Researcher: An exposed phenylalanine on a helix of our target, a bacteriophage protein, meets both chains of the starting antibody Fv.

Target: MEISNDILEKLKNRLHILDEESDENLIEMIVSSIVKLKNTCGEFDINSNEQARELVFERVRYIYNDVLEHFERNFAREITDLQMRLFFESSEENEETKSDV

Starting Fv: VH: QVELVQSGAEVKKPGESLKISCKGSGYSFADNFVGWVRQAPGKGLEWMGIIFPSDSSIRYSPSFQGQVTISADKSISTAYLQWSSLKASDTAMYYCATNFDTIFALYYWGQGTLVTVSS VL: DIALTQPASVSGSPGQSITISCTGTSSEVFKNDLVSWYQQHPGKAPKLMIYDVSKRPSGVSNRFSGSKSGNTASLTISGLQAEDEADYYCSSAVLNRERIVFGGGTKLTVL

Modeller: That is Phe87, beside Phe88. All structures and binding outcomes here are computed, not measured. H: and L: mark the binder's heavy and light chains, target residues have no prefix, and numbering is sequential along each chain. Each trial edits the template, the best design so far.

Researcher: Is the variant with serine in place of H:Thr102, in CDR-H3, going to bind worse?

Modeller: Yes, it is predicted to. Threonine rests against Ala76 and Arg77, and its backbone hydrogen-bonds to Thr80. The serine variant has no reliable pose, but losing a methyl group plausibly costs packing.

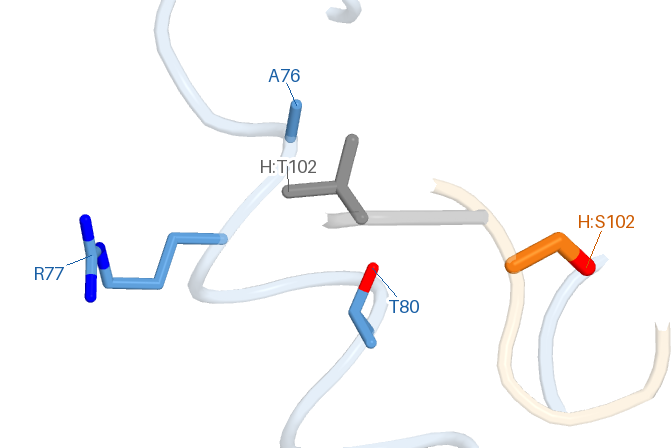
Serine (new, orange) in place of H:Thr102 (old, gray), overlaid on the template pose by target Ala76, Arg77 and Thr80 (blue). Here and below, any dashes link polar atoms that lie close in one sampled model; a bond that most other predictions lack is treated as absent in the text.

Researcher: Would serine in place of H:Phe100 and valine in place of L:Ala93 change binding?

Modeller: Yes, predicted binding is stronger, and this becomes the template. Valine in CDR-L3 reaches Phe87, which alanine does not, and L:Leu95 gains contact with Gly42. Neither residue at H:100 steadily touches the target. Covering Phe87 may explain the gain, though neither edit is isolated.

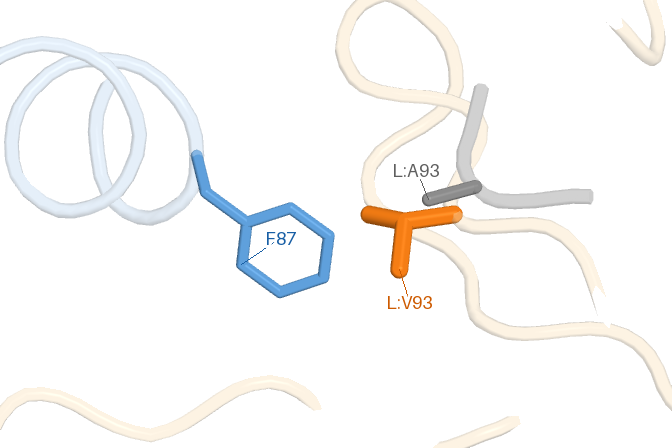
Valine in place of L:Ala93, beside Phe87.

Researcher: Up, down or flat: how does binding move with glutamine in place of H:Phe104 and serine in place of L:Lys31?

Modeller: Far down, in the prediction. The phenylalanine lies across Gln83, Met84 and Phe87, while the lysine only grazes Asn39 and Glu43. No dependable pose emerges, but the lost ring is the likelier cause.

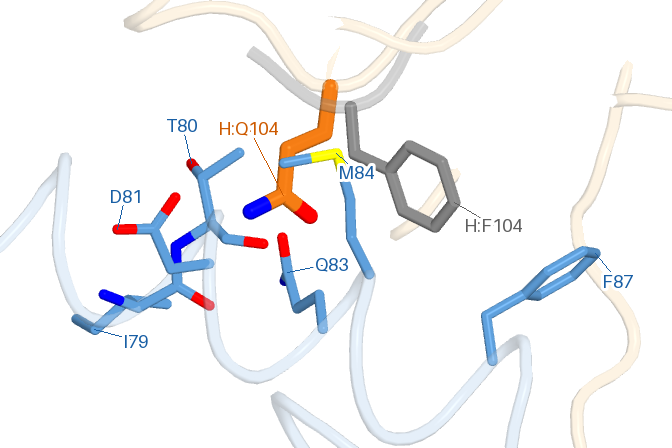
Glutamine in place of H:Phe104, overlaid on the template pose near Gln83, Met84 and Phe87.

Researcher: Is binding worse or better with tyrosine in place of both H:Phe52 and H:Arg59, and glutamine in place of H:Ile103?

Modeller: Much worse, as modelled. In the template, H:Phe52 covers Met84 and Phe88, H:Ile103 brushes Thr80, and H:Arg59 hydrogen-bonds to the backbone of Phe87, Phe88 and Glu89. Tyrosine probably cannot reproduce that network, although the variant's pose is uncertain.

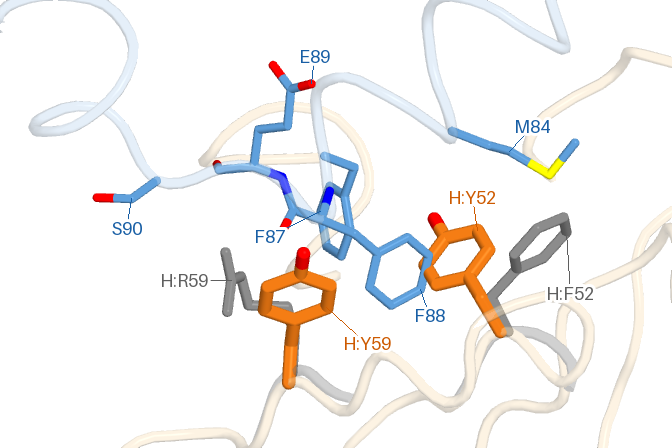
Tyrosines in place of H:Arg59 and H:Phe52, overlaid on the template pose near Met84, Phe87 and Phe88.

Researcher: Do tyrosine in place of H:Ser57, glycine in place of H:Thr102 and lysine in place of L:Arg99 weaken binding?

Modeller: Yes, predicted binding drops sharply, with no trustworthy pose. The serine sits against Phe88, where tyrosine might crowd, and glycine removes the side chain meeting Ala76 and Arg77. The arginine hardly reaches Phe87.

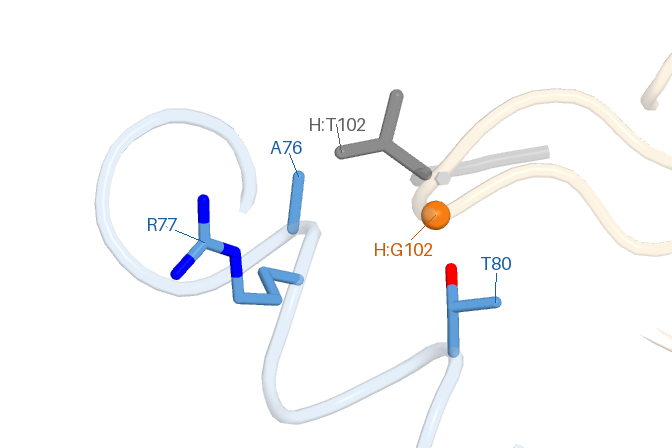
Glycine in place of H:Thr102, overlaid on the template pose near Ala76, Arg77 and Thr80.

Researcher: Does lysine in place of H:Ile58 retain, exceed or fall short of the template's binding?

Modeller: It is expected to retain it, and the template stays. Either residue merely skims Phe88, so this CDR-H2 side chain seems to matter little.

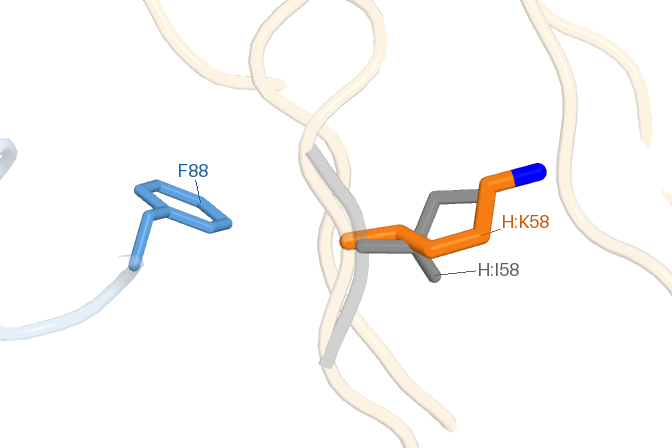
Lysine in place of H:Ile58 near Phe88, with the template overlaid on the new pose.

Researcher: Will serine in place of L:Asn32, isoleucine in place of L:Leu95 and tyrosine in place of L:Arg99 make binding worse?

Modeller: Yes, far worse by prediction. The asparagine's hydrogen bond to the Asn39 backbone disappears, leucine's packing against Cys41, Gly42 and Phe87 gives way to faint contacts, and tyrosine finds no steady partner. The pose shifts, and H:Arg59 loses its bonds to the Phe87 and Phe88 backbone. These light-chain residues may together position the whole Fv.

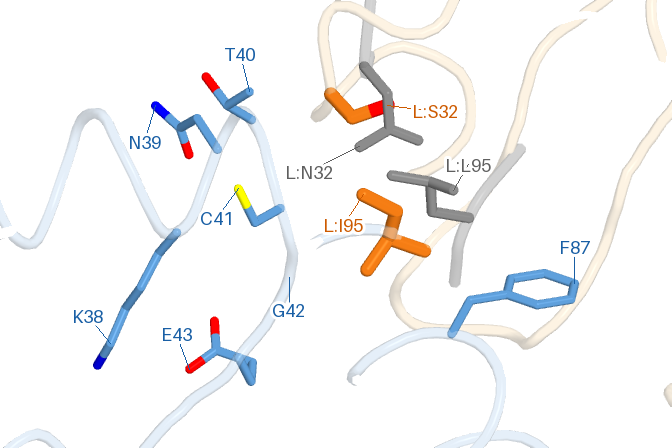
Isoleucine in place of L:Leu95 and serine in place of L:Asn32, near Asn39, Cys41 and Phe87.

Researcher: Would tyrosine in place of L:Val94 leave the Fv binding any differently?

Modeller: Yes, much more weakly in the model. Valine scarcely meets Phe87, and the variant has no convincing pose, so the contacts do not explain it. A bulky ring might distort CDR-L3.

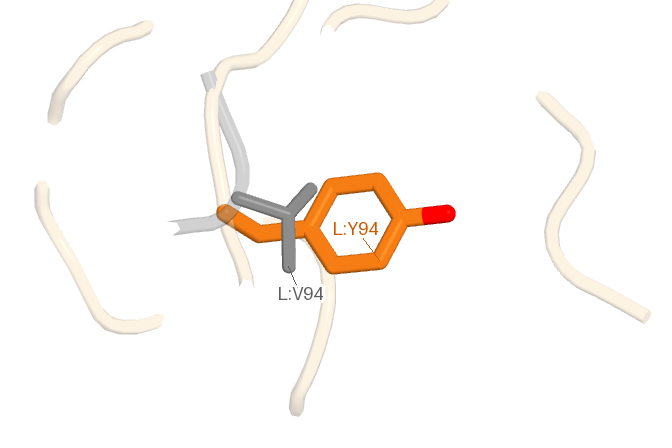
Tyrosine in place of L:Val94, overlaid on the template pose with no target residue close enough to draw.

Researcher: Up, down or flat with leucine in place of both H:Phe52 and H:Thr102, and glycine in place of L:Glu98?

Modeller: Predicted binding goes up, and all three edits enter the template. Glutamate makes only glancing contacts, whereas glycine's backbone hydrogen-bonds to Ser90. H:Arg59 also gains bonds to Ser90, and L:Asn96 to the Glu43 backbone. H:Leu52 keeps Phe88 but, like H:Phe33, loses its packing against Met84. H:Leu102 keeps Arg77 and Thr80 but not Ala76. The new hydrogen bonds may outweigh the lost packing, though no single edit can be credited.

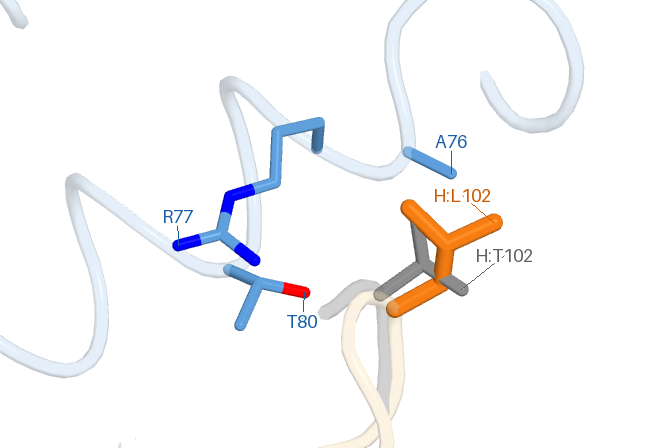
Leucine in place of H:Thr102, near Ala76, Arg77 and Thr80.

Researcher: Is binding worse or better with isoleucine in place of H:Leu52?

Modeller: Neither, as computed, so leucine stays. Isoleucine keeps Phe88 and adds Met84, suggesting that either aliphatic shape suits this patch.

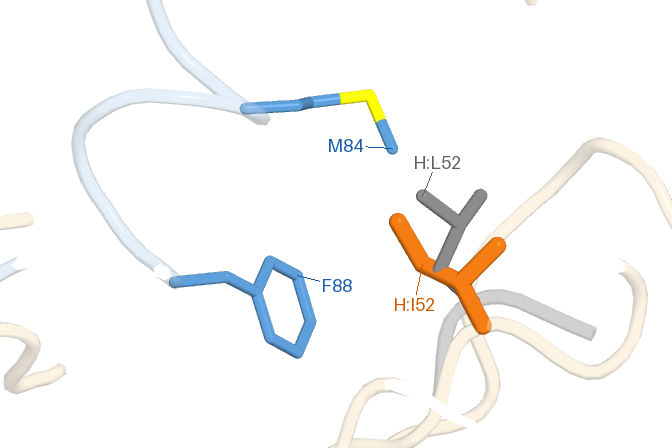
Isoleucine in place of H:Leu52, beside Met84 and Phe88.

Researcher: Do phenylalanine in place of H:Ile50, serine in place of H:Asp101 and glutamine in place of H:Phe104 weaken binding?

Modeller: Yes, they are predicted to. H:50 still meets both target phenylalanines, but aspartate's salt bridge to Arg77 becomes a hydrogen bond, and glutamine keeps Met84 while losing Gln83 and Phe87. H:Leu102 also releases Thr80, and L:Leu34 releases Gln83. Lost charge pairing and lost packing could both contribute.

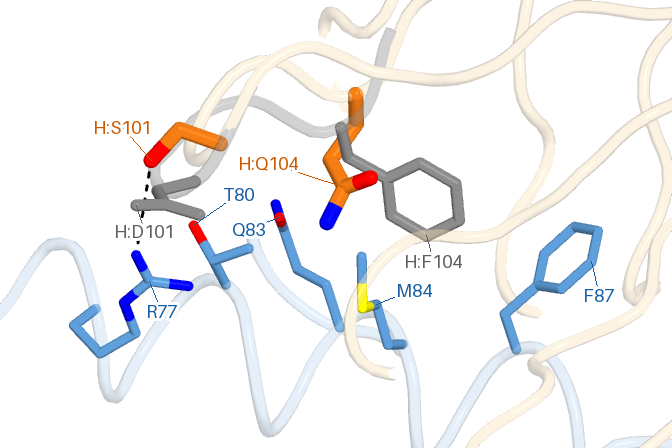
Glutamine in place of H:Phe104 and serine in place of H:Asp101, near Arg77, Met84 and Phe87.

Researcher: Does histidine in place of L:Arg97 retain, exceed or fall short of the template's binding?

Modeller: It retains it in the prediction, and arginine stays. Both lightly touch Ser90 and Glu92, histidine also Ser91, which suggests a tolerant edge.

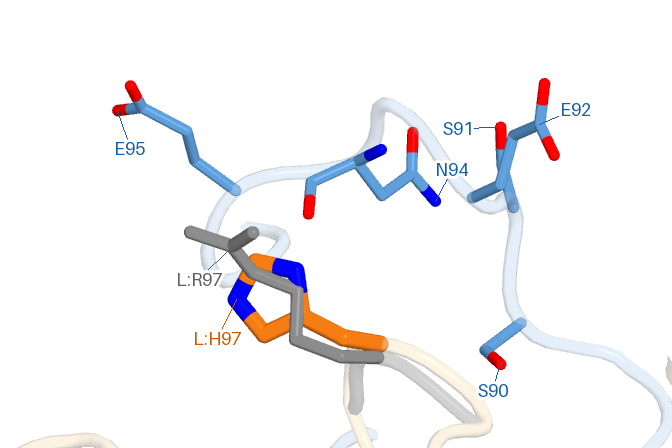
Histidine in place of L:Arg97, near Ser90, Ser91 and Glu92.

Researcher: Is the variant with tyrosine in place of L:Gly98 going to bind worse?

Modeller: No, about equally as modelled, and glycine stays. Tyrosine settles against Phe87 in a shifted pose, and H:Arg59 bonds to the Glu89 backbone. The Ser90 hydrogen bonds and the salt bridge from L:Lys31 to Glu43 disappear, so gains and losses apparently cancel.

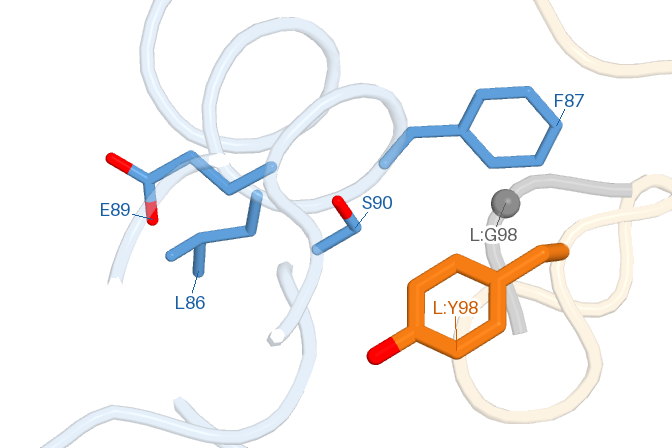
Tyrosine in place of L:Gly98, near Phe87, Glu89 and Ser90.

Researcher: Would threonine in place of L:Asn96 change binding?

Modeller: No, essentially no change is predicted, and the template stands. Asparagine's bond to the Glu43 backbone goes, threonine just grazes Ser90, and H:Phe33 regains Met84. That bond seems dispensable or compensated.

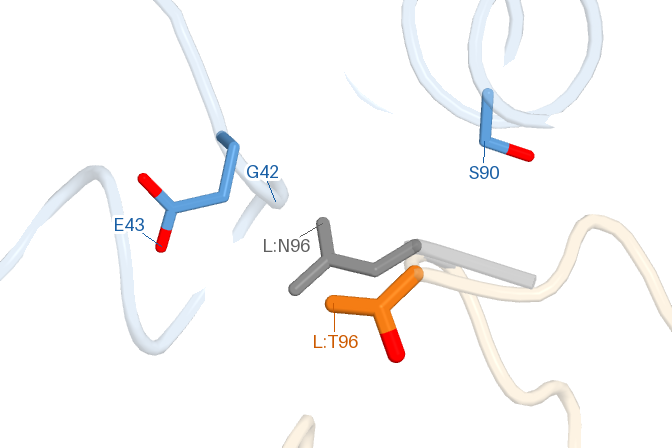
Threonine in place of L:Asn96, near Gly42, Glu43 and Ser90.

Researcher: Up, down or flat with valine in place of H:Phe33, in CDR-H1?

Modeller: Computed binding goes up, making this the template. Phenylalanine hardly touches Met84, whereas the smaller valine nestles against Met84 and Phe88. H:Asn32 gains a hydrogen bond to Arg77, and the H:Ile103 backbone one to Thr80. Less bulk probably lets the heavy chain seat closer to the helix.

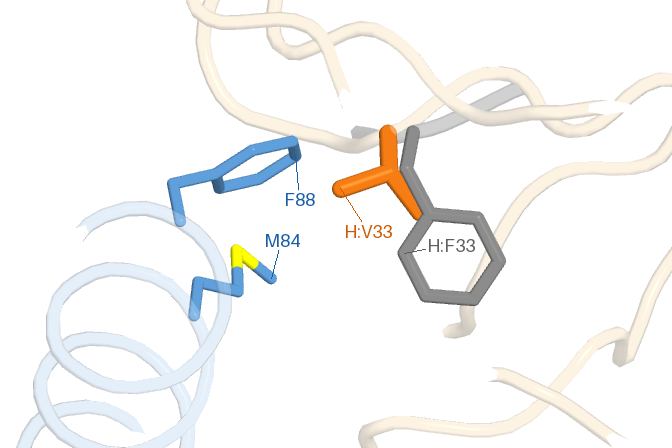
Valine in place of H:Phe33, beside Met84 and Phe88.

Researcher: Is binding worse or better with glutamine in place of H:Asp31 and tyrosine in place of L:Arg97?

Modeller: Neither, by prediction, so neither edit is kept. H:31 bonds to Arg77 through its backbone, which glutamine preserves. Tyrosine exchanges arginine's contact with Glu95 for a faint one with Ser90.

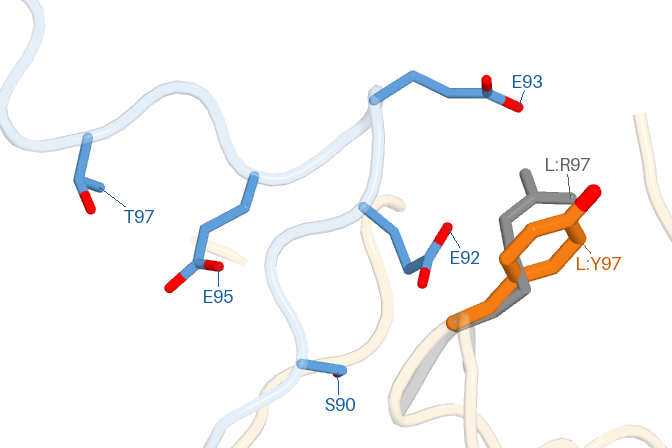
Tyrosine in place of L:Arg97, near Ser90, Glu92 and Glu95.

Researcher: Do glutamate in place of H:Asp31, tryptophan in place of H:Asp101 and tyrosine in place of H:Phe104 weaken binding?

Modeller: Yes, in the model they do. H:31 and H:101 keep their backbone bonds to Arg77, but tryptophan replaces the salt bridge with packing. Tyrosine keeps phenylalanine's contacts, while H:Ile103 loses its bond to Thr80. The missing charge is a plausible cause, though not isolated.

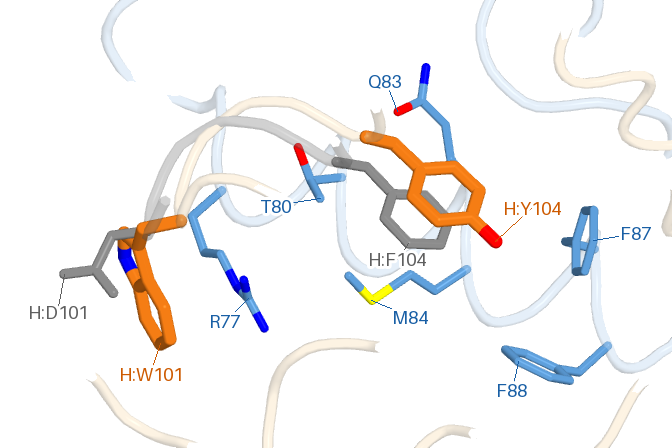
Tyrosine in place of H:Phe104 and tryptophan in place of H:Asp101, near Arg77, Met84 and Phe87.

Researcher: Which design is best overall?

Modeller: The template carrying H:Val33, H:Leu52, H:Ser100, H:Leu102, L:Val93 and L:Gly98. Its interface is confidently modelled, and it is predicted to bind far better than the start.

Final Fv: VH: QVELVQSGAEVKKPGESLKISCKGSGYSFADNVVGWVRQAPGKGLEWMGIILPSDSSIRYSPSFQGQVTISADKSISTAYLQWSSLKASDTAMYYCATNSDLIFALYYWGQGTLVTVSS VL: DIALTQPASVSGSPGQSITISCTGTSSEVFKNDLVSWYQQHPGKAPKLMIYDVSKRPSGVSNRFSGSKSGNTASLTISGLQAEDEADYYCSSVVLNRGRIVFGGGTKLTVL

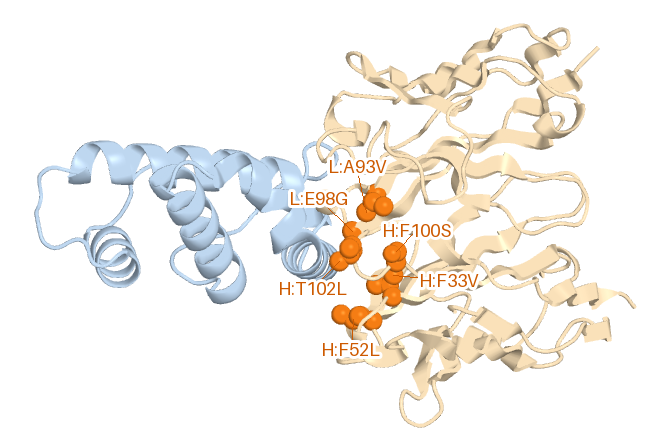
The final complex, target pale blue and binder pale orange, with side chains that differ from the start as orange spheres.

Researcher: What does this target want from a binder?

Modeller: The predictions favor fitted hydrophobic cover over Met84, Phe87 and Phe88: phenylalanine at H:104, compact valine at H:33, and aliphatic residues at H:50, H:52, L:93 and L:95. Around that core, they favor aspartate at H:101 pairing with Arg77, a side chain such as leucine at H:102 against Ala76 and Arg77, arginine at H:59 bonding to Ser90 and the Phe88 backbone, and asparagine at L:32 reaching the Asn39 backbone. Several of these preferences rest on combined edits.

H:58 and L:96 through L:98 tolerate the substitutions tried. The predictions argue against shrinking H:102 or putting a bulky ring at H:33 or L:94 and, less certainly, against glutamine at H:104 or removing the charge at H:59 or H:101.